# Point mutations in a nanobody against a hyperosmotically inducible protein

The target is the hyperosmotically inducible protein from Hyphomicrobiales.

Target sequence: MVQKDRRFFGKPPEFLSQRSASTELEAEVASALANDGTVDASDVVVTADHGGVTLAGTVASAQEITRCSQIARGIPGVRHVRNIIGVWGSKI

Starting nanobody, numbered sequentially along the chain: EVQLVESGGGLVQPGGSLRLSCAASGFTISNYVSSWVRQAPGKGLEWIGRIYNDGVISYNPSLKSLVTISRDNSKNTLYLQMNSLRAEDTATYYCATYDAEESYYYSRDWGQGTTVTVSS

Here is the predicted structure of the unmutated complex.
Amino acid sequence: MVQKDRRFFGKPPEFLSQRSASTELEAEVASALANDGTVDASDVVVTADHGGVTLAGTVASAQEITRCSQIARGIPGVRHVRNIIGVWGSKI
Amino acid sequence: EVQLVESGGGLVQPGGSLRLSCAASGFTISNYVSSWVRQAPGKGLEWIGRIYNDGVISYNPSLKSLVTISRDNSKNTLYLQMNSLRAEDTATYYCATYDAEESYYYSRDWGQGTTVTVSS
Repeated sequence: MVQKDRRFFGKPPEFLSQRSASTELEAEVASALANDGTVDASDVVVTADHGGVTLAGTVASAQEITRCSQIARGIPGVRHVRNIIGVWGSKI
Repeated sequence: EVQLVESGGGLVQPGGSLRLSCAASGFTISNYVSSWVRQAPGKGLEWIGRIYNDGVISYNPSLKSLVTISRDNSKNTLYLQMNSLRAEDTATYYCATYDAEESYYYSRDWGQGTTVTVSS
């Protein structure tokens, strides 16, 4: 199902070939999370399959959950994000 | 009509500086997360940095000393200032915007890019 309040207005830049390994996309997303400076993503696990990215693990606050999705969605090759991150301080 | 138009690219000598612009129309750019990315010839995309809708800016650490991102909300425009340019900075530079809110499906708009060539 496609739901959007706005159409996709442009095509992404053409990439030379290498949508290759899910491992590369995972590494790019993980690097972006680590380098962002606004989240502590040291306990976040990234998995990718054909442009679908799943974020799991824990962060310090609900705002950081949202940041992780925003970071991942900005990475070229990510088509959608499933965010199942929890807040670590709330579990026990 | 929603558009992003990058400008400011061109030929520059090593050590030089450029400011790239990304003018948004049809939407208010500060309501979105915005980023700069680049693609060198024959290479994949490299993110440069992003500015969140609340104004917080995050940079690629390897580029942080060379670049500054800013946004002028009165002109609805995103900027990338680049300094101390080197041949390896030769690339097509793109701006992109995407929804700030959590969404299963994303809405992302891209500019067509502006080319920077660093060469003596």

The structures and binding effects described here may be plausible, but all are computed and none is measured.

## 1. Y to V at position 105

Changing Y to V at position 105, in CDR3, is expected to reduce affinity. In the parent, the tyrosine rests against the target's M1, while the valine variant cannot be placed on the target reliably. A short, branched side chain probably lacks the reach and surface of the ring. Y105 stays.

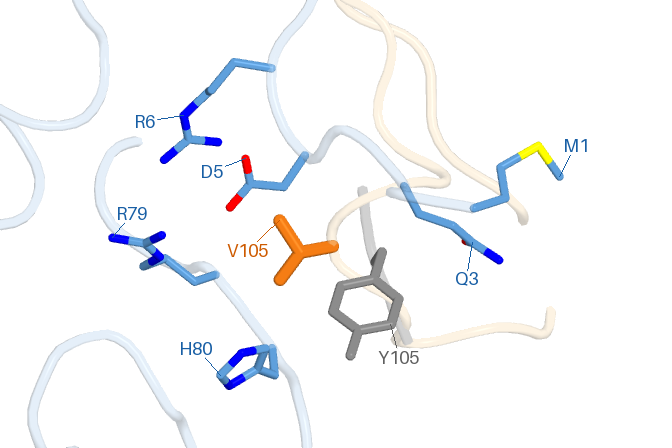
Y to V at position 105, with the old side chain in gray, the new one in orange and target residues, including M1, R79 and H80, in blue. Here and below, any dashes link polar atoms that lie close in one sampled model; the discussion ignores those that don't recur across predictions.

## 2. S to D at position 107

With S to D at position 107, also in CDR3, computed binding is essentially unchanged. The serine only grazes target R6 and R7, whereas the aspartate forms a salt bridge with target R73. The binder's L45 and Y98 also pick up contacts with target L16 and R73, respectively. The cost of stripping water from the new charge may offset these gains. The mutation is not kept.

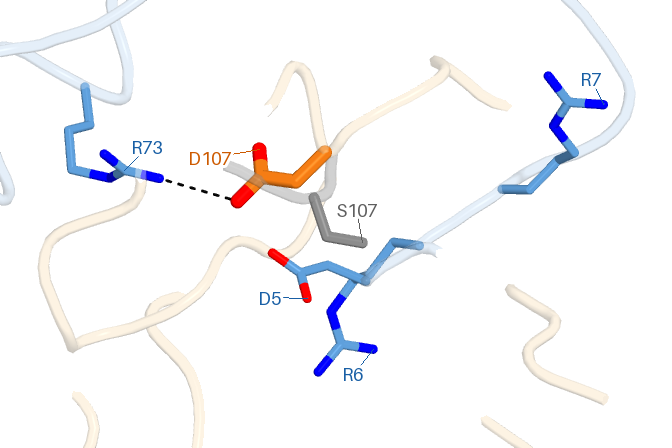
S to D at position 107, shown with target D5, R6, R7 and R73.

## 3. Y to K at position 98

The variant with Y to K at position 98 is predicted to bind worse. This CDR3 tyrosine hydrogen bonds to the backbone of target Q70 and lies over G74 in the same helix. With lysine, no dependable complex emerges. Glycine leaves an open patch that likely suits a flat ring better than a flexible, charged chain, so the parent keeps Y98.

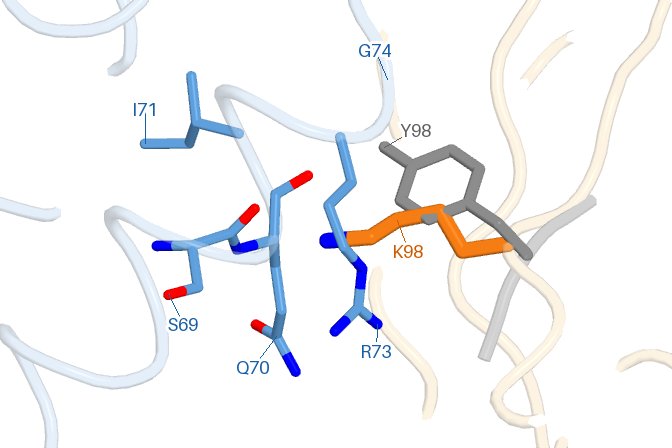
Y to K at position 98, overlaid on the parent's pose beside target Q70, R73 and G74.

## 4. E to D at position 101

Computed binding goes up with E to D at position 101, in CDR3. The glutamate engages target R73 only through a backbone hydrogen bond. Aspartate keeps that bond and adds a salt bridge to the same arginine, presumably because the shorter side chain holds its charge in a better place.

The surrounding loop adjusts too. Binder Y98 now leans on target R73, the backbone of binder S103 hydrogen bonds to it, and binder Y104 meets target V81, although binder E102 loses its hydrogen bond to target S69. This variant becomes the parent.

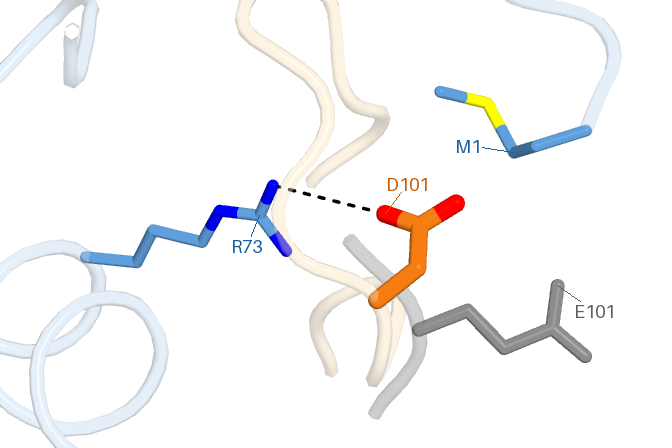
E to D at position 101, with target M1 and R73.

## 5. D to Y at position 109

For D to Y at position 109, in CDR3, the predicted effect is positive. The aspartate sits against target R7 and forms a salt bridge with it, yet the tyrosine merely brushes that residue. The contacts do not explain the gain, though it suggests that this ion pair with a target loop contributes little. Y109 is carried forward alongside D101.

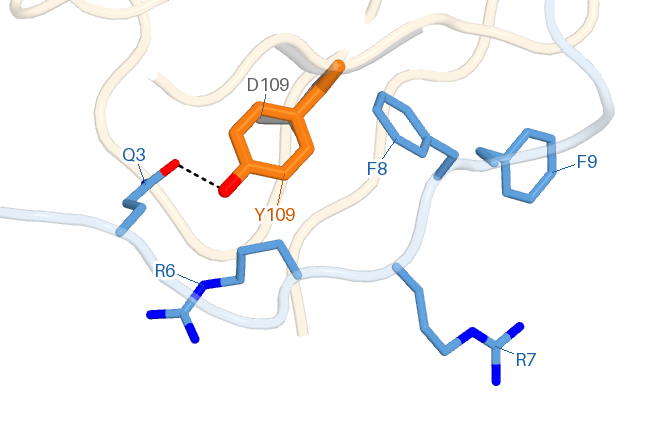
D to Y at position 109, near target R6, R7, F8 and F9.

## 6. V to L at position 33

V to L at position 33, in CDR1, is computed to be strongly unfavorable. The valine fits against Q70 on the target helix, and the leucine variant has no trustworthy docked arrangement. Leucine is only one carbon larger but branches farther from the backbone, so the likely problem is shape in a tight space. V33 is retained.

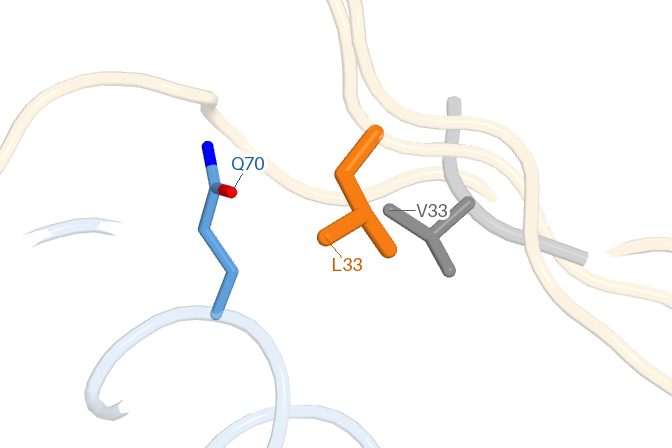
V to L at position 33, next to target Q70.

## 7. R to F at position 108

The predicted effect of R to F at position 108 is neutral. This CDR3 arginine hydrogen bonds to the backbone of target R73 and V78. Phenylalanine instead contacts target R6 and makes a main-chain hydrogen bond with target R7. In the framework, binder W110 gains contact with target F15, while binder L45 loses target P13. The exchange appears roughly even, and the parent keeps R108.

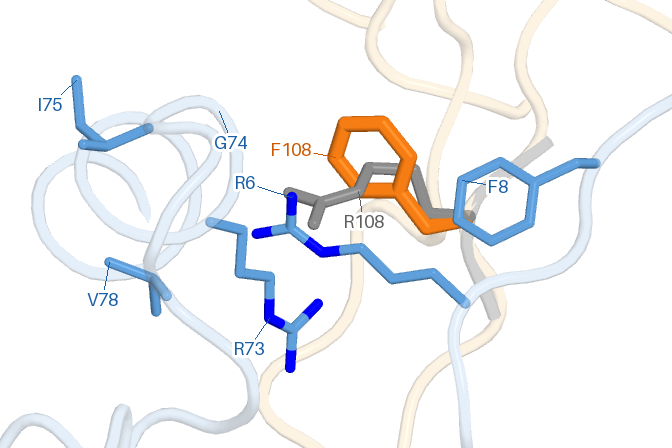
R to F at position 108, among target residues including R6, R73 and V78.

## 8. R to V at position 50

Computed binding goes down sharply with R to V at position 50, in CDR2. The arginine forms a salt bridge with target D36 and also lies against target I71. Valine cannot pair with the charge and is probably too short to replace the nonpolar contact. The variant has no convincing binding mode and is dropped.

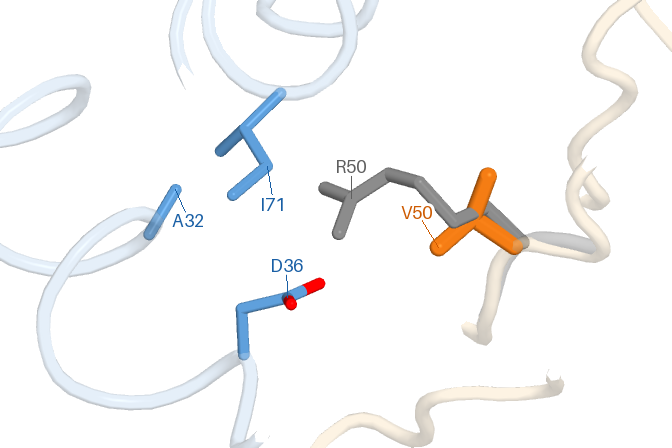
R to V at position 50, superimposed on the parent's pose with target A32, D36 and I71.

## 9. Y to N at position 52

Y to N at position 52, in CDR2, is expected to reduce affinity greatly. The tyrosine hydrogen bonds to target D36 and nestles against target D36, R67 and Q70. With asparagine, the nanobody's placement becomes uncertain. An amide can form hydrogen bonds, but it probably cannot span these residues as the ring does. Y52 remains.

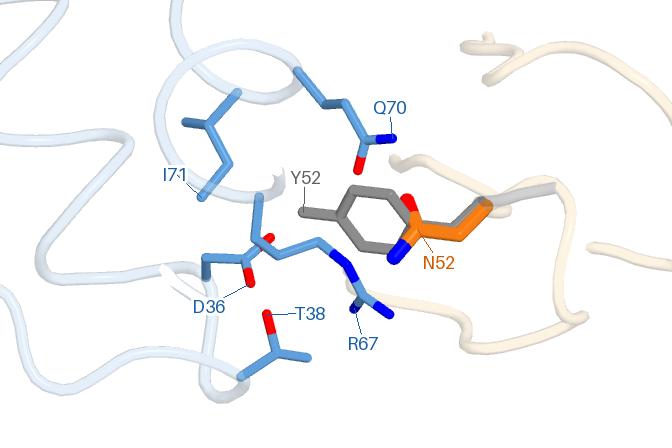
Y to N at position 52, laid over the parent's pose with target D36, R67 and Q70.

## 10. Y to S at position 59

With Y to S at position 59, the nanobody is predicted to bind about as well as before. This CDR2 tyrosine has no consistent contact with the target, and serine only skims target N35. Elsewhere, binder D54 gains a hydrogen bond to target Q63, and binder L45 loses contact with target P13. The position seems peripheral, and the parent is unchanged.

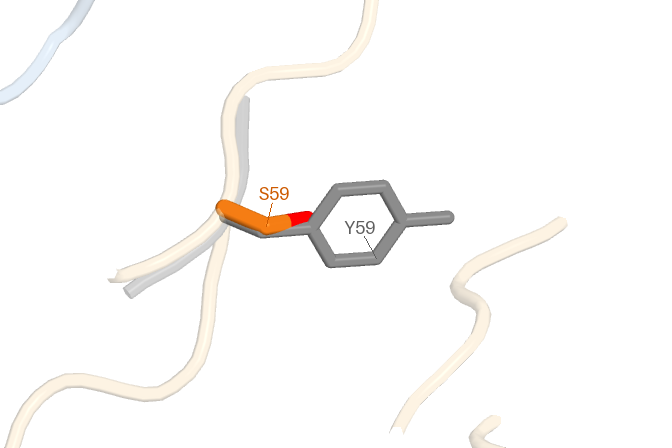
Y to S at position 59, with no target residue near enough to draw.

## 11. A to V at position 100

A to V at position 100, in CDR3, has a strongly negative predicted effect. The alanine hydrogen bonds to target Q70 through its backbone, and the valine variant settles into no reliable complex. Valine has the same backbone groups, so its branching may crowd the helix or distort the loop. The parent keeps alanine.

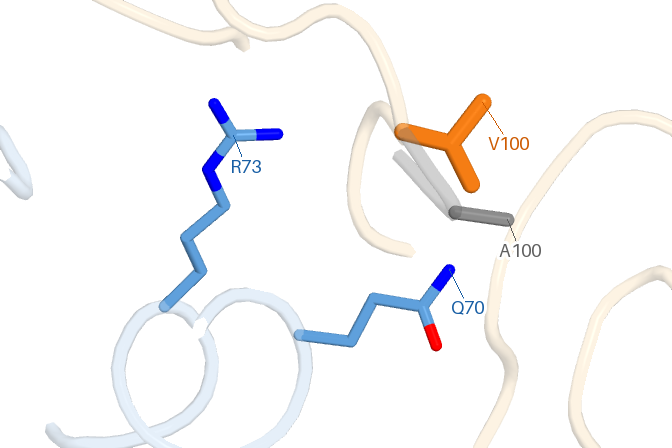
A to V at position 100, beside target Q70 and R73.

## 12. A to Y at position 100

A to Y at position 100 is computed to be unfavorable, though less so than valine. The backbone bond to target Q70 disappears, and the tyrosine makes only glancing contact with target R73. Binder D99 loses its backbone bond to that arginine, and binder Y52 loses its packing against target D36. Binder Y106 trades contact with target H80 for hydrogen bonds to the backbone of target R73 and V78.

Size alone does not set the penalty, since tyrosine is larger than valine. Both results nevertheless suggest that alanine lets the loop sit close to the helix, and A100 stays.

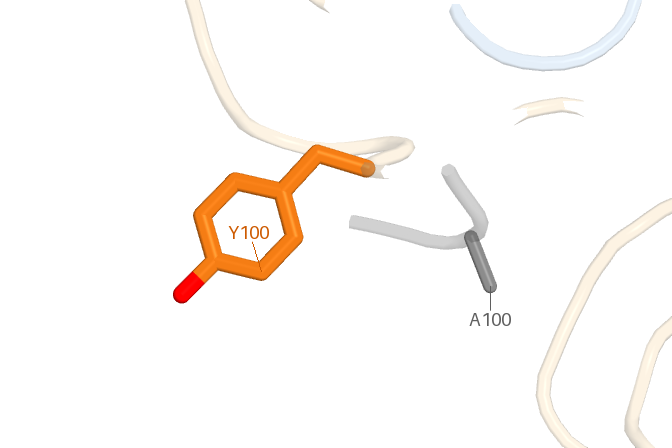
A to Y at position 100, with the parent laid onto the variant's pose and no target residue close enough to show.

## 13. R to Y at position 50

The variant with R to Y at position 50 is predicted to bind far worse. It gives up the arginine that pairs with target D36 and touches target I71, and its position on the target is poorly defined. Neither valine nor a large aromatic substitutes here, which points to a need for positive charge on a long, flexible chain. R50 is kept.

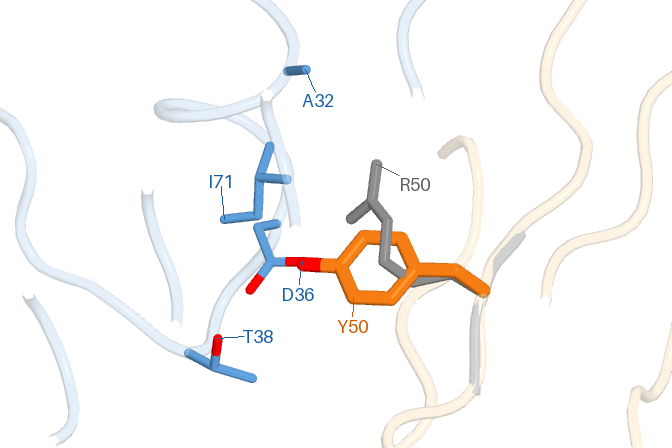
R to Y at position 50, placed on the parent's pose with target A32, D36, T38 and I71.

## 14. V to W at position 56

V to W at position 56, in CDR2, sends computed binding down steeply. The valine is only in faint contact with target T38 and R67, yet the tryptophan variant cannot be docked with confidence. Those light contacts do not account for the loss. The bulky indole may crowd the target or disturb the binder's nearby Y52 and D54. Valine stays.

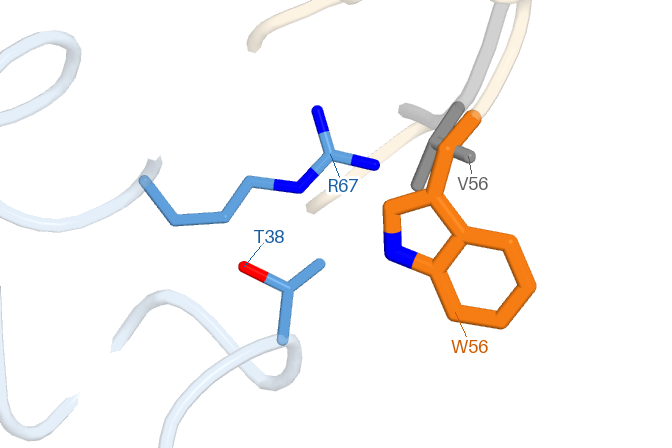
V to W at position 56, with target T38 and R67.

## 15. Y to F at position 106

Y to F at position 106, in CDR3, is expected to enhance affinity. The tyrosine contacts target R73 and H80, and phenylalanine keeps both while adding target V78 and R79. Without the hydroxyl, the ring can probably settle in more closely, with no polar group to bury.

Its neighbors gain contacts as well. Binder Y104 forms a main-chain hydrogen bond with V81 in a target strand, binder Y105 rests on target H80, and binder R108 bonds to the backbone of target I75. This variant becomes the parent.

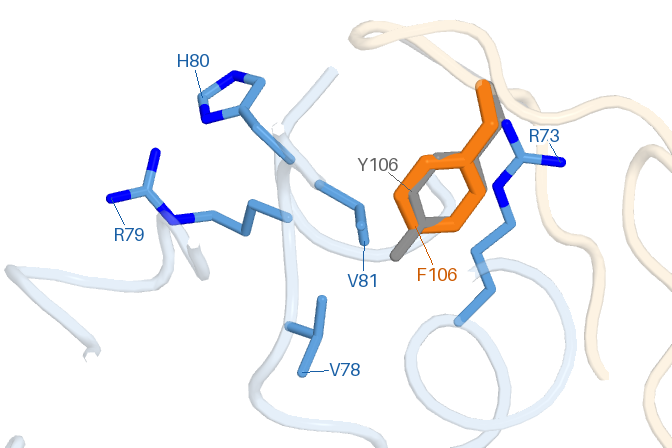
Y to F at position 106, with target R73, V78, R79, H80 and V81.

## 16. Y to N at position 52

Repeated in the parent carrying F106, Y to N at position 52 is again computed to be highly unfavorable. The tyrosine still hydrogen bonds to target D36 and contacts target D36, R67 and Q70, and asparagine again leaves the binding mode unresolved. The added CDR3 contacts apparently cannot make up for this loss in CDR2, so Y52 stays.

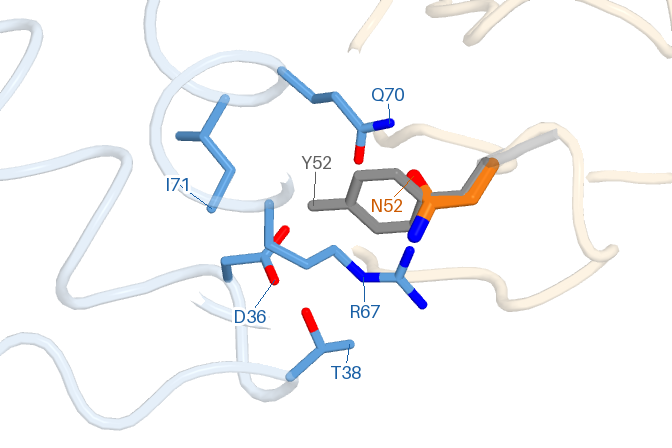
Y to N at position 52, overlaid on the parent's pose near target D36, R67 and Q70.

## The best design and what the predictions favor

The best design carries E to D at position 101, Y to F at position 106 and D to Y at position 109. It is predicted to bind far better than the start, with moderate confidence in the modelled interface.

Its sequence: EVQLVESGGGLVQPGGSLRLSCAASGFTISNYVSSWVRQAPGKGLEWIGRIYNDGVISYNPSLKSLVTISRDNSKNTLYLQMNSLRAEDTATYYCATYDADESYYFSRYWGQGTTVTVSS

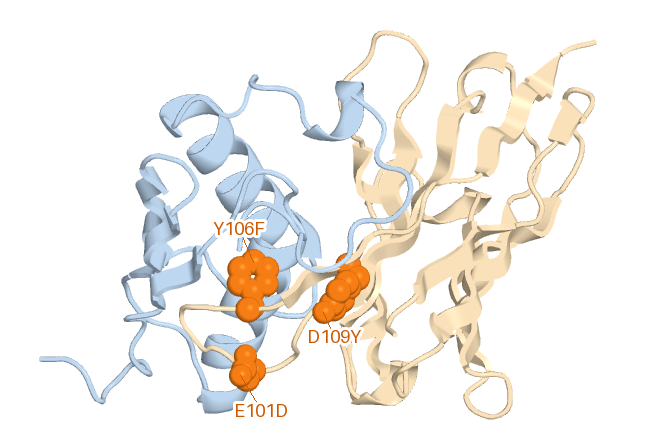
The whole complex, with the target in pale blue, the binder in pale orange and the side chains that differ from the start as orange spheres.

Around target D36 and R67, the predictions favor a CDR2 with a long, positive side chain at position 50 and a tyrosine at 52. Binder S58 hydrogen bonds to target D36 and binder D54 pairs with target R67, though neither position is varied here. Also untested are the binder's framework residues L45, Y94 and W110, which gather around target F15.

In CDR3, they favor a loop that closely surrounds target R73 and extends to the strand at target H80 and V81. That means tyrosines at binder positions 98 and 105, alanine at 100, a short acid at 101 and a nonpolar ring at 106. Tyrosine is preferred to aspartate at 109, for unclear reasons, while 59, 107 and 108 each tolerate the one substitution tried.

The modelled results argue against replacing the binder's R50 or Y52, and against adding bulk at V33, V56 or A100. They also caution against choosing a mutation just for a salt bridge: computed binding rises when one appears at 101, holds steady when one appears at 107, and rises when one is lost at 109.